Side-chain swaps in an antibody Fv against a cyanobacterial NUDIX hydrolase

This site on a NUDIX hydrolase from Cyanophyceae mixes polar loops, exposed backbone and charges of both signs with a few aromatic and aliphatic side chains. A binder has to cover the nonpolar patches while giving new partners to the polar groups it takes out of water. The structures and binding outcomes here are all computed, with no affinity measurements behind them.

Target: MQIHIRHRATVIVETDAGILIVEESNRFYNLPGGGVHQGESHEAAAIRELKEETNLDAVSVQFLFDYCGNIHSVEDRPRHTQHAVFFIEAIGTPQPNDGILQIRFYRPGDDVIMGRSAGQIIEKYLALKLANYSS

Starting design: VH: EVQLVESGAEVKKPGSSVKVSCKASGGFVSGGSLTWVRQAPGQGLEWVGGFLLFSGKLNYAQKFQGRVTITADESTSTAYMELTSLTSEDTAVYYCARLERDEGILTDPWGQGTLVTVSS VL: DIQLTQSPSSLSASVGDRVTITCQASQDINKYLNWYQQKPGKAPNLLIYDASTLQTGVPSRFRGSGSGTDFTFTISSLQPEDIATYYCQQYEGPKWTFGQGTRLEIK

Predicted starting complex, target first:
């Protein structure tokens, strides 16, 4: 059985208020991002999705790491989402857009339900940040 | 697919405590929630409490506040629910369950349930 | 805490009948209501989430609708394997609740 690979650009924006997260539906939060269009680089997709979902403009973009998502059955076929994760410095006032219900800045202990992949990506980011800072 | 395996049935005396375990196959994945739900014989489902796997935020049903403690051990991918000051009214099957969303898809694996019998 | 009241508490119907169960929330829970099926001796099984979305693999005879405080679960043509107890469950806030359940039997 052939697995369909979906390429997603996923965005981390972190400020003193925390990590930017978006509510896509039903009280679950995710990181900003979305599918990479044909002919579009992963970096361009990251910038586009951040603007579309939150109205924020990127002023710098840094690739962090790849994250292999879970395999799900979609329309009776297995689909595997692969994330390219970018750190973005952004300007503007965040506003929910393009189907986003709410925007928050996440801090540990906040009462939110994080999506599975988003939670794992944030944990990997924080571990990487700590390793680079503490060494 | 996450699979949840609970500890075996227990018989307890009134006034004692019980600690039920729930091991997640494939690891203790950050995200979503892990909850405990109980069902007394012939009765409905009753939410006991749970926590958000990513943030660690704990919530208990008011009925169990002060008697229940929910913890997790990430190294073994195992969650625990401890209920103290047991009475016969605590006789029930105790299920662990998750509610998680990934890529828009909701999944809710449940453990097989742990029968706890409280009798003198 | 948010309370959920199911109606009816029990129900008998014939194969092929349309079955309707309602769930009323004590406050607005948006669409954050799920429907579970539980067969004797088994853990609950999610049928419908977010009021109206069928879980993968669930037969199309099952349907959910509603938002806010009033929710409806329907089986369009009852089958023998649908004998079970049905529960609504809300997850709008961090503390979840279940309805008291509706026991469904075949006449």
């Amino acid at each position: 059985m052939q697995i369909h690979i979906r390429h997603r650009a996923t965005v981390i924006v972190e400020t003193d208020a925390g990590i930017l997260i978006v509510e896509e539906s039903n009280r679950f939060y995710n990181l900003p991002g979305g599918g990479v269009h044909q002919g579009e680089s992963h970096e361009a997709a990251a910038i586009r999705e951040l603007k579309e979902e939150t109205n924020l403009d990127a002023v710098s973009v840094q690739f962090l790491f790849d994250y292999c998502g879970n395999i799900h059955s979609v329309e009776d076929r297995p689909r595997h989402t692969q994330h390219a994760v970018f750190f973005i410095e952004a300007i503007g006032t965040p506003q929910p857009n393009d189907g986003i219900l709410q925007i928050r800045f996440y801090r540990p202990g906040d009462d939110v339900i994080m999506g599975r992949s988003a939670g794992q990506i944030i944990e990997k980011y924080l571990a990487l940040k700590l390793a680079n800072y503490s060494s | 697919e996450v699979q949840l395996v609970e500890s075996g049935a227990e018989v307890k005396k009134p006034g004692s405590s019980v600690k039920v375990s729930c091991k997640a196959s494939g690891g203790f994945v950050s995200g979503g929630s892990l909850t405990w739900v109980r069902q007394a014989p012939g009765q409905g489902l009753e939410w006991v409490g749970g926590f958000l796997l990513f943030s660690g935020k704990l919530n208990y049903a008011q009925k169990f506040q002060g008697r229940v403690t929910i913890t997790a051990d990430e190294s073994t991918s195992t969650a625990y629910m401890e209920l103290t000051s047991l009475t016969s009214e605590d006789t029930a099957v105790y299920y662990c369950a998750r509610l998680e969303r990934d890529e828009g898809i909701l999944t809710d694996p449940w453990g097989q349930g742990t029968l706890v019998t409280v009798s003198s | 805490d948010i309370q959920l009241t199911q109606s009816p508490s029990s129900l008998s119907a014939s194969v092929g009948d349309r079955v309707t169960i309602t769930c009323q929330a004590s406050q607005d829970i948006n669409k954050y209501l799920n429907w579970y099926q539980q067969k004797p001796g088994k853990a609950p099984n999610l049928l419908i989430y977010d009021a109206s979305t069928l879980q993968t693999g669930v037969p199309s005879r099952f349907r959910g609708s509603g938002s806010g405080t009033d929710f409806t679960f329907t089986i369009s043509s009852l089958q023998p394997e649908d004998i079970a107890t049905y529960y609504c469950q809300q997850y709008e806030g961090p503390k979840w609740t279940f309805g008291q359940g509706t026991r469904l039997e075949i006449k």

Numbering is sequential along each chain and follows no antibody scheme. Binder residues carry VH or VL, and all others belong to the target.

At the start, CDR-H1 and CDR-H2 lie along the target from D110 to E123, where a loop runs into a helix. CDR-H3 reaches F28, H72 and R116, while VL meets N26 and R27. Each trial is compared with the working design, the best one so far.

Trial 1 is VH D108F, at a CDR-H3 aspartate with no lasting target contact. The variant ranks better and becomes the working design. The phenylalanine has no steady partner either, but VH L99 now rests on F28, and VH E103 trades its salt bridge with R6 for a hydrogen bond to S117. The benefit may be indirect, through the way the loop sits.

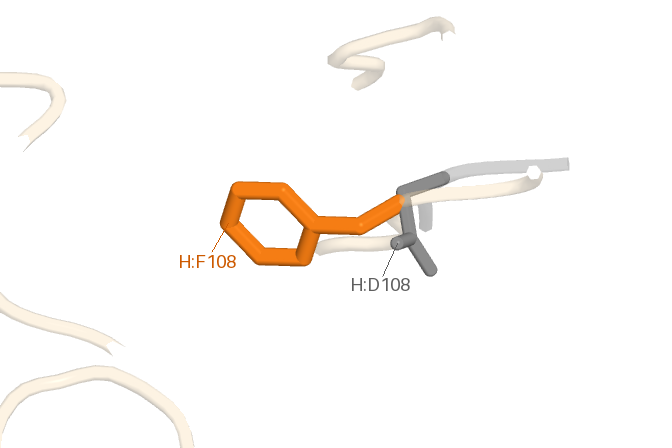
VH D108F, with the old side chain gray and the new one orange; target residues, blue in other close-ups, are too distant to be drawn. Each close-up shows one of several predicted models, with close polar atoms joined by dashes; the text counts only contacts that most of the models share.

Trial 2 is VH G32P in CDR-H1, where the glycine makes a backbone-to-backbone hydrogen bond with M114. It is predicted to bind far worse. No reliable pose emerges, so the reason must be inferred: proline lacks an amide hydrogen and restricts the main chain, and either could spoil this pairing.

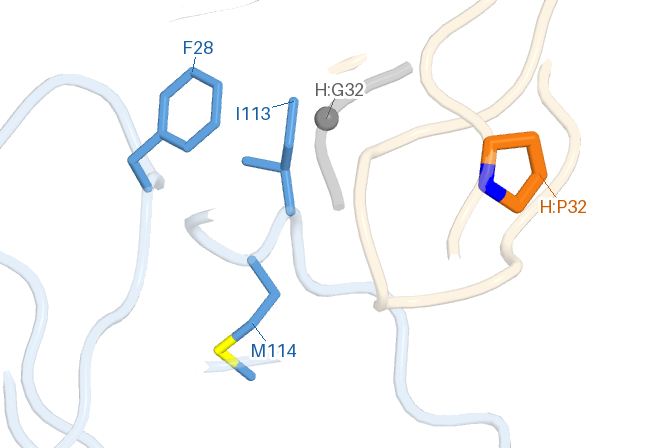
VH G32P laid onto the earlier design's pose, with target F28, I113 and M114.

Trial 3 combines VH R101E/VL E92D. The arginine lies against F28 and pairs its backbone with that of R116, while VL E92 only grazes N26 and R27. The pair is expected to enhance affinity, and both swaps are kept. VH E101 retains the arginine's contacts and adds a hydrogen bond to N30, despite the nearby negative charge of E24. VL D92 has no steady contact. The N30 bond is a plausible source of the gain, though the swaps are not tested separately.

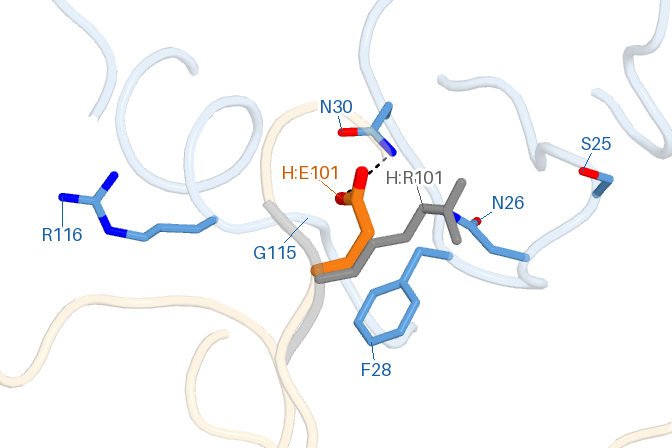
VH R101E among target S25, N26, F28, N30, G115 and R116.

Trial 4, VH E101L, replaces the glutamate that touches F28, N30 and R116 and sits close to E24. The variant ranks worse. Leucine keeps F28 and the R116 backbone bond and adds G115, but it cannot hydrogen-bond to N30, and neighboring VH D102 loses its bonds to S117. These polar contacts appear to be worth more than relief from charge repulsion.

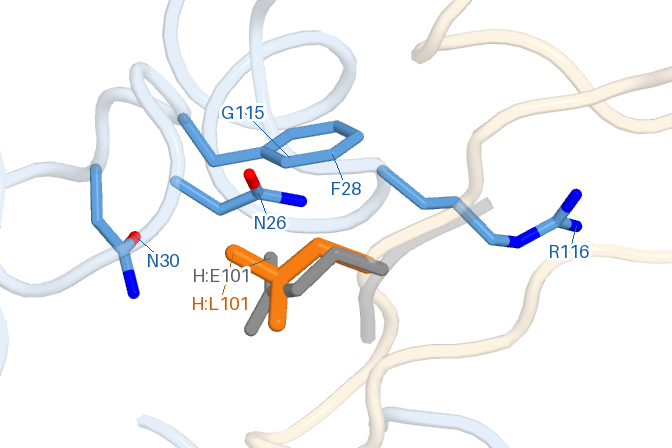
VH E101L with target N26, F28, N30, G115 and R116.

Trial 5 puts a smaller, branched side chain in place of the same N30-bonded glutamate, VH E101V. This is predicted to impair binding. The F28 and R116 contacts survive, and VL gains contacts with E23 and L101, but the N30 bond is again missing. Together, leucine and valine suggest that covering F28 is only part of this position's job.

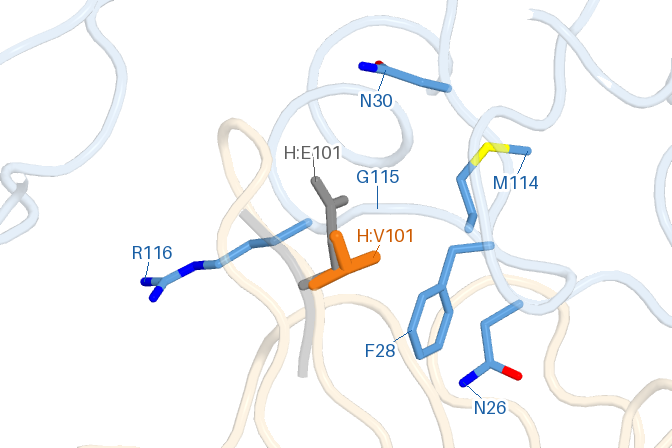
VH E101V with target N26, F28, N30, M114, G115 and R116.

Trial 6 is VH G32F/F54Y. The glycine pairs with M114, and the CDR-H2 phenylalanine nestles among Y106, M114, G119, I122 and E123. By the model, the variant is far less likely to bind. VH F32 finds no stable contact, and VH Y54 merely brushes Y106, G109 and E123. Bulk may prevent the backbone pairing, and the added hydroxyl may suit the largely nonpolar patch poorly, but their shares of the loss are unknown.

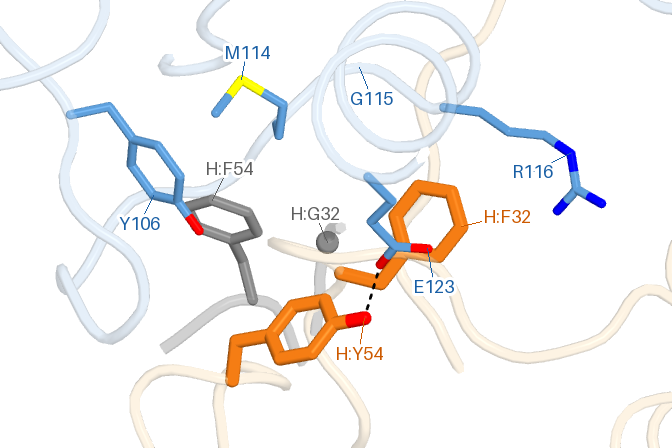
VH G32F/F54Y, with the old binder laid onto the new pose beside target Y106, M114, G115, R116 and E123.

Trial 7, VH G32Q/L106W, changes that M114-paired glycine along with a CDR-H3 leucine resting on N26 and F28. It ranks worse. The tryptophan extends to S25, while the glutamine only skims M114 through R116. The M114 backbone bond passes to VH G31, and VH F54 loses I122. A displaced CDR-H1 is a likely cause, although the tryptophan could contribute.

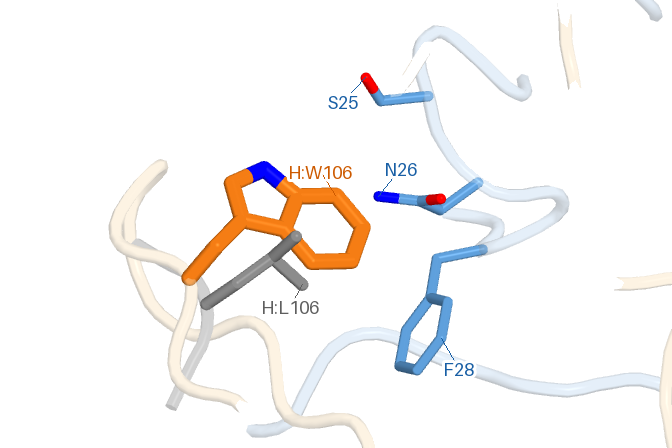
VH L106W against target S25, N26 and F28.

Trial 8 is VH S30R, at a CDR-H1 serine hydrogen-bonded to E123. Predicted binding is about the same, so the serine stays. Arginine lies along E123 and forms a salt bridge with it. The cost of desolvating and ordering a long charged side chain may cancel that attraction.

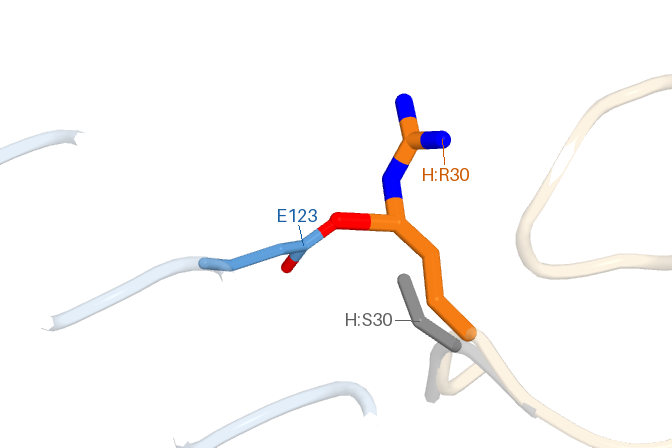
VH S30R beside target E123.

Trial 9 is VH G32R/E101D, altering the glycine that pairs with M114 and the glutamate that meets F28, N30 and R116. The swaps are expected to reduce affinity sharply. The complex has no dependable pose from which to read contacts. Another side chain in place of the glycine fits the earlier losses, and aspartate may be too short for N30, but neither effect is isolated.

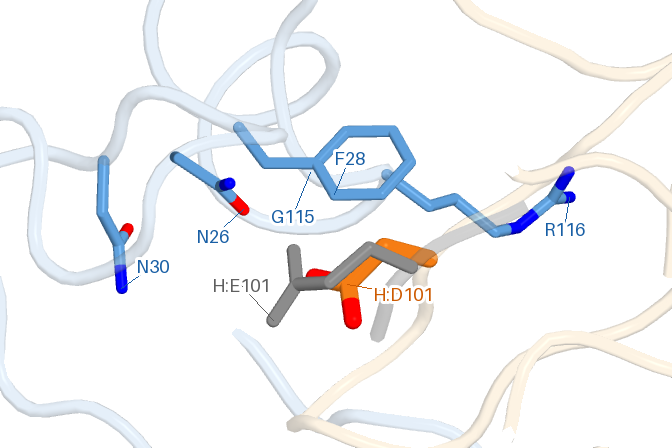
VH E101D with target N26, F28, N30, G115 and R116.

Trial 10 combines VH L99R/VL Y91I. The CDR-H3 leucine touches F28 and I113, while the CDR-L3 tyrosine by now has no steady contact. The variant is predicted to bind better and becomes the working design. VH R99 stays on F28 and hydrogen-bonds to both the side chain and backbone of N26. The backbone of VL I91 bonds to R27, VL Y32 gains a bond to E23, and VH E101 is no longer close to E24. The pair probably helps by satisfying more of this loop's polar groups.

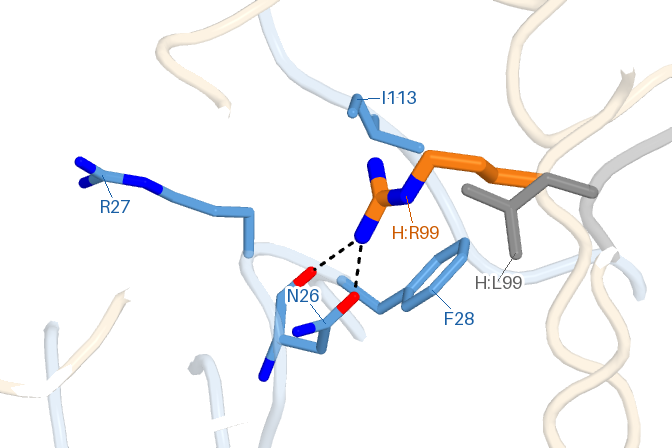
VH L99R with target N26, R27, F28 and I113.

Trial 11, VH L106A, trims a leucine that now touches only F28. The ranking hardly moves, and the swap is not kept. Alanine still reaches F28 and VH F108 joins it there, while VL N34 and VL D50 lose bonds to N26. The new packing may offset those losses.

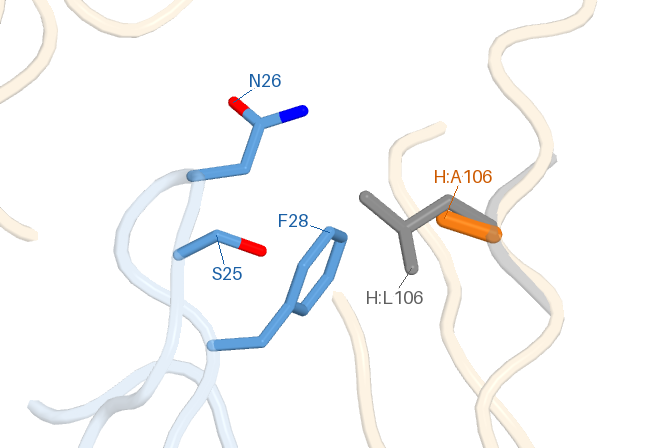
VH L106A near target S25, N26 and F28.

Trial 12 is VH G31I/D102L. The glycine lightly touches M114, whereas the CDR-H3 aspartate hydrogen-bonds to N70, H72 and S117 and lies against R116. The model makes this variant less likely to bind. The isoleucine gains R116 and G119, and the leucine rests on H72 and R116 without the aspartate's hydrogen bonds. The bonds from VH G32 to M114 and VH E101 to N30 also vanish. Added nonpolar contact seems a poor exchange for this network.

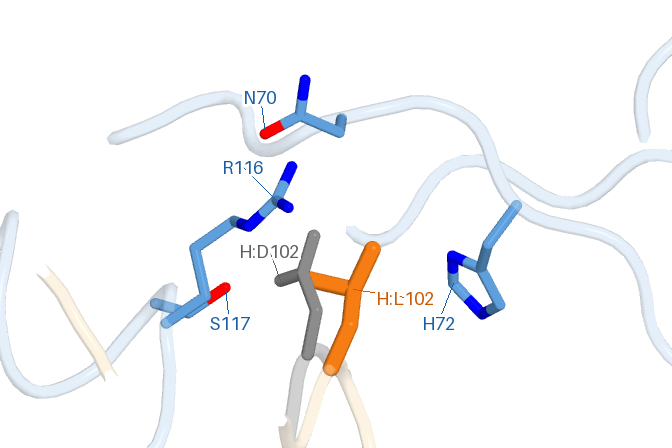
VH D102L among target N70, H72, R116 and S117.

Trial 13, VH E101R/VL I91Y, restores two starting residues. The glutamate touches F28, G115, N30 and R116, and the isoleucine's backbone bonds to R27. The result ranks worse. Arginine forms a salt bridge with E24 and a bond to S25, and tyrosine engages N26 and R27. However, the bonds to N30 and R27 go, as does that from VL D50 to S25. Matching the nearest charge apparently does not make up for them.

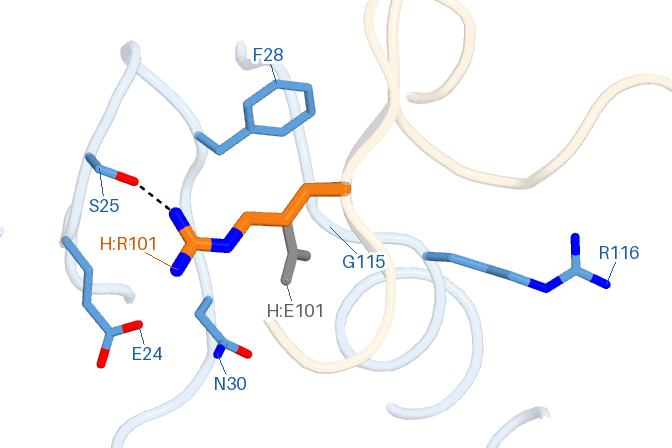
VH E101R with target E24, S25, F28, N30, G115 and R116.

Trial 14 is VH V29Y/VL G93Y. The CDR-H1 valine leans on R116, and the CDR-L3 glycine just reaches I113. Expected affinity is essentially unchanged, and neither swap is carried forward. VH Y29 still leans on R116 and VL Y93 has no lasting partner, so the larger rings seem to find little new surface.

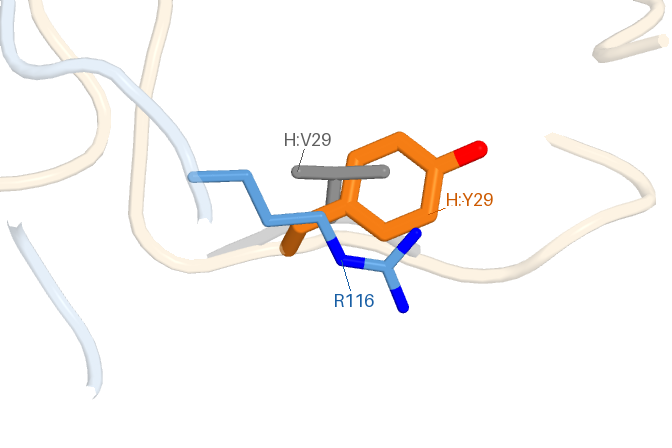
VH V29Y beside target R116.

Trial 15, VH I105V, shortens a CDR-H3 residue lying against H72. It ranks about level, and the isoleucine remains. Valine preserves the contact, which suggests that the extra carbon contributes little.

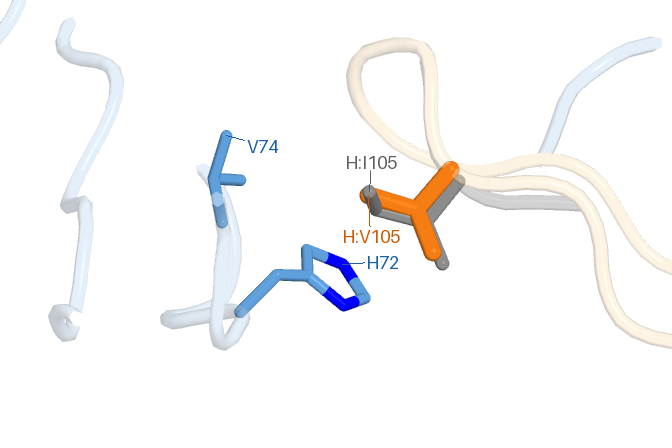
VH I105V with target H72 and V74.

Trial 16 is VH S30G/S55V. Both serines are now marginal, the first near Q120 and the second, in CDR-H2, near G109, D110 and V112. Predicted binding shows no clear change, so the working design stands. The glycine skims the start of the helix, and the valine settles against Y106 and D110, while VL D50 loses its bond to S25. These changes may be minor or may balance out.

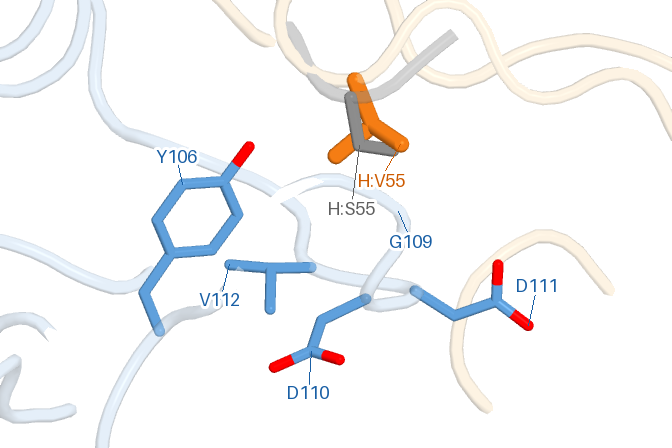
VH S55V with target Y106, G109, D110, D111 and V112.

Trial 17, VH D102Q/VL D50E, lengthens two side chains. VH D102 bonds to N70, H72 and S117, and VL D50, in CDR-L2, bonds to S25 and N26. The pair is predicted to impair binding severely. The glutamine contacts only R116, and VH I105 comes off H72. The glutamate keeps bonds to S25 and the N26 backbone but approaches the like charge of E23. Both sites plausibly suit the short reach of aspartate, though either swap could account for most of the loss.

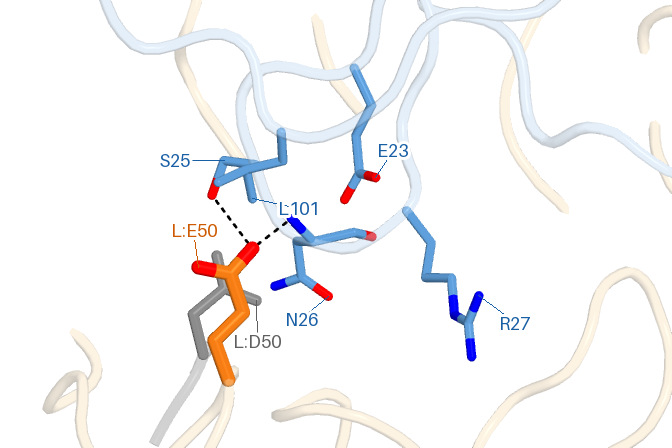
VL D50E with target E23, S25, N26, R27 and L101.

The best design overall is the one from trial 10, carrying VH L99R/R101E/D108F and VL Y91I/E92D. It ranks far better than the start, and its interface is predicted with confidence.

Final design: VH: EVQLVESGAEVKKPGSSVKVSCKASGGFVSGGSLTWVRQAPGQGLEWVGGFLLFSGKLNYAQKFQGRVTITADESTSTAYMELTSLTSEDTAVYYCARREEDEGILTFPWGQGTLVTVSS VL: DIQLTQSPSSLSASVGDRVTITCQASQDINKYLNWYQQKPGKAPNLLIYDASTLQTGVPSRFRGSGSGTDFTFTISSLQPEDIATYYCQQIDGPKWTFGQGTRLEIK

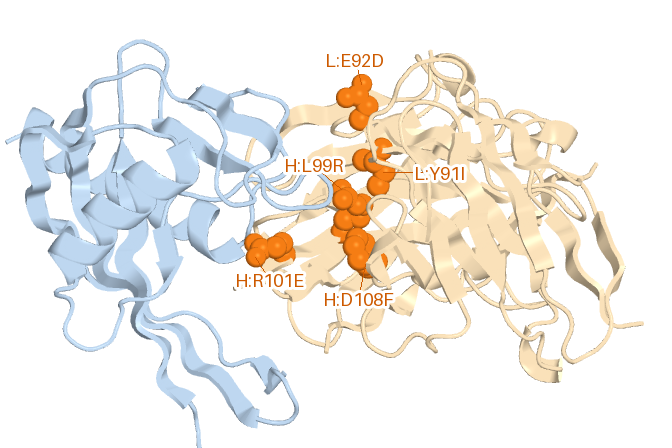
The whole final complex, with the target pale blue, the binder pale orange and side chains that differ from the start as orange spheres.

The predictions favor a binder with closely fitted polar groups in CDR-H3: glutamate at VH 101 for N30, aspartate at VH 102 for N70, H72 and S117, and arginine at VH 99 for N26, alongside isoleucine at VL 91. Aspartate at VL 50 holds S25 and N26. On the other flank, they favor glycine at VH 32 for the M114 backbone and phenylalanine at VH 54 for the patch around Y106 and I122. Phenylalanine is also preferred to aspartate at VH 108, where it ends up against N26. Of these preferences, only those at VH 32, 101 and 108 rest on single swaps; the others come from paired swaps and modelled contacts.

The predictions argue against proline or bulky residues at VH 32, aliphatic replacements for the acids at VH 101 and 102, and lengthening VH 102 and VL 50 together. VH 29, 30, 55 and 105 and VL 93 tolerate the swaps tried, as VH 106 tolerates alanine, but without gain. A new salt bridge or extra packing is not enough to improve predicted binding here, least of all when it displaces a well-placed hydrogen bond.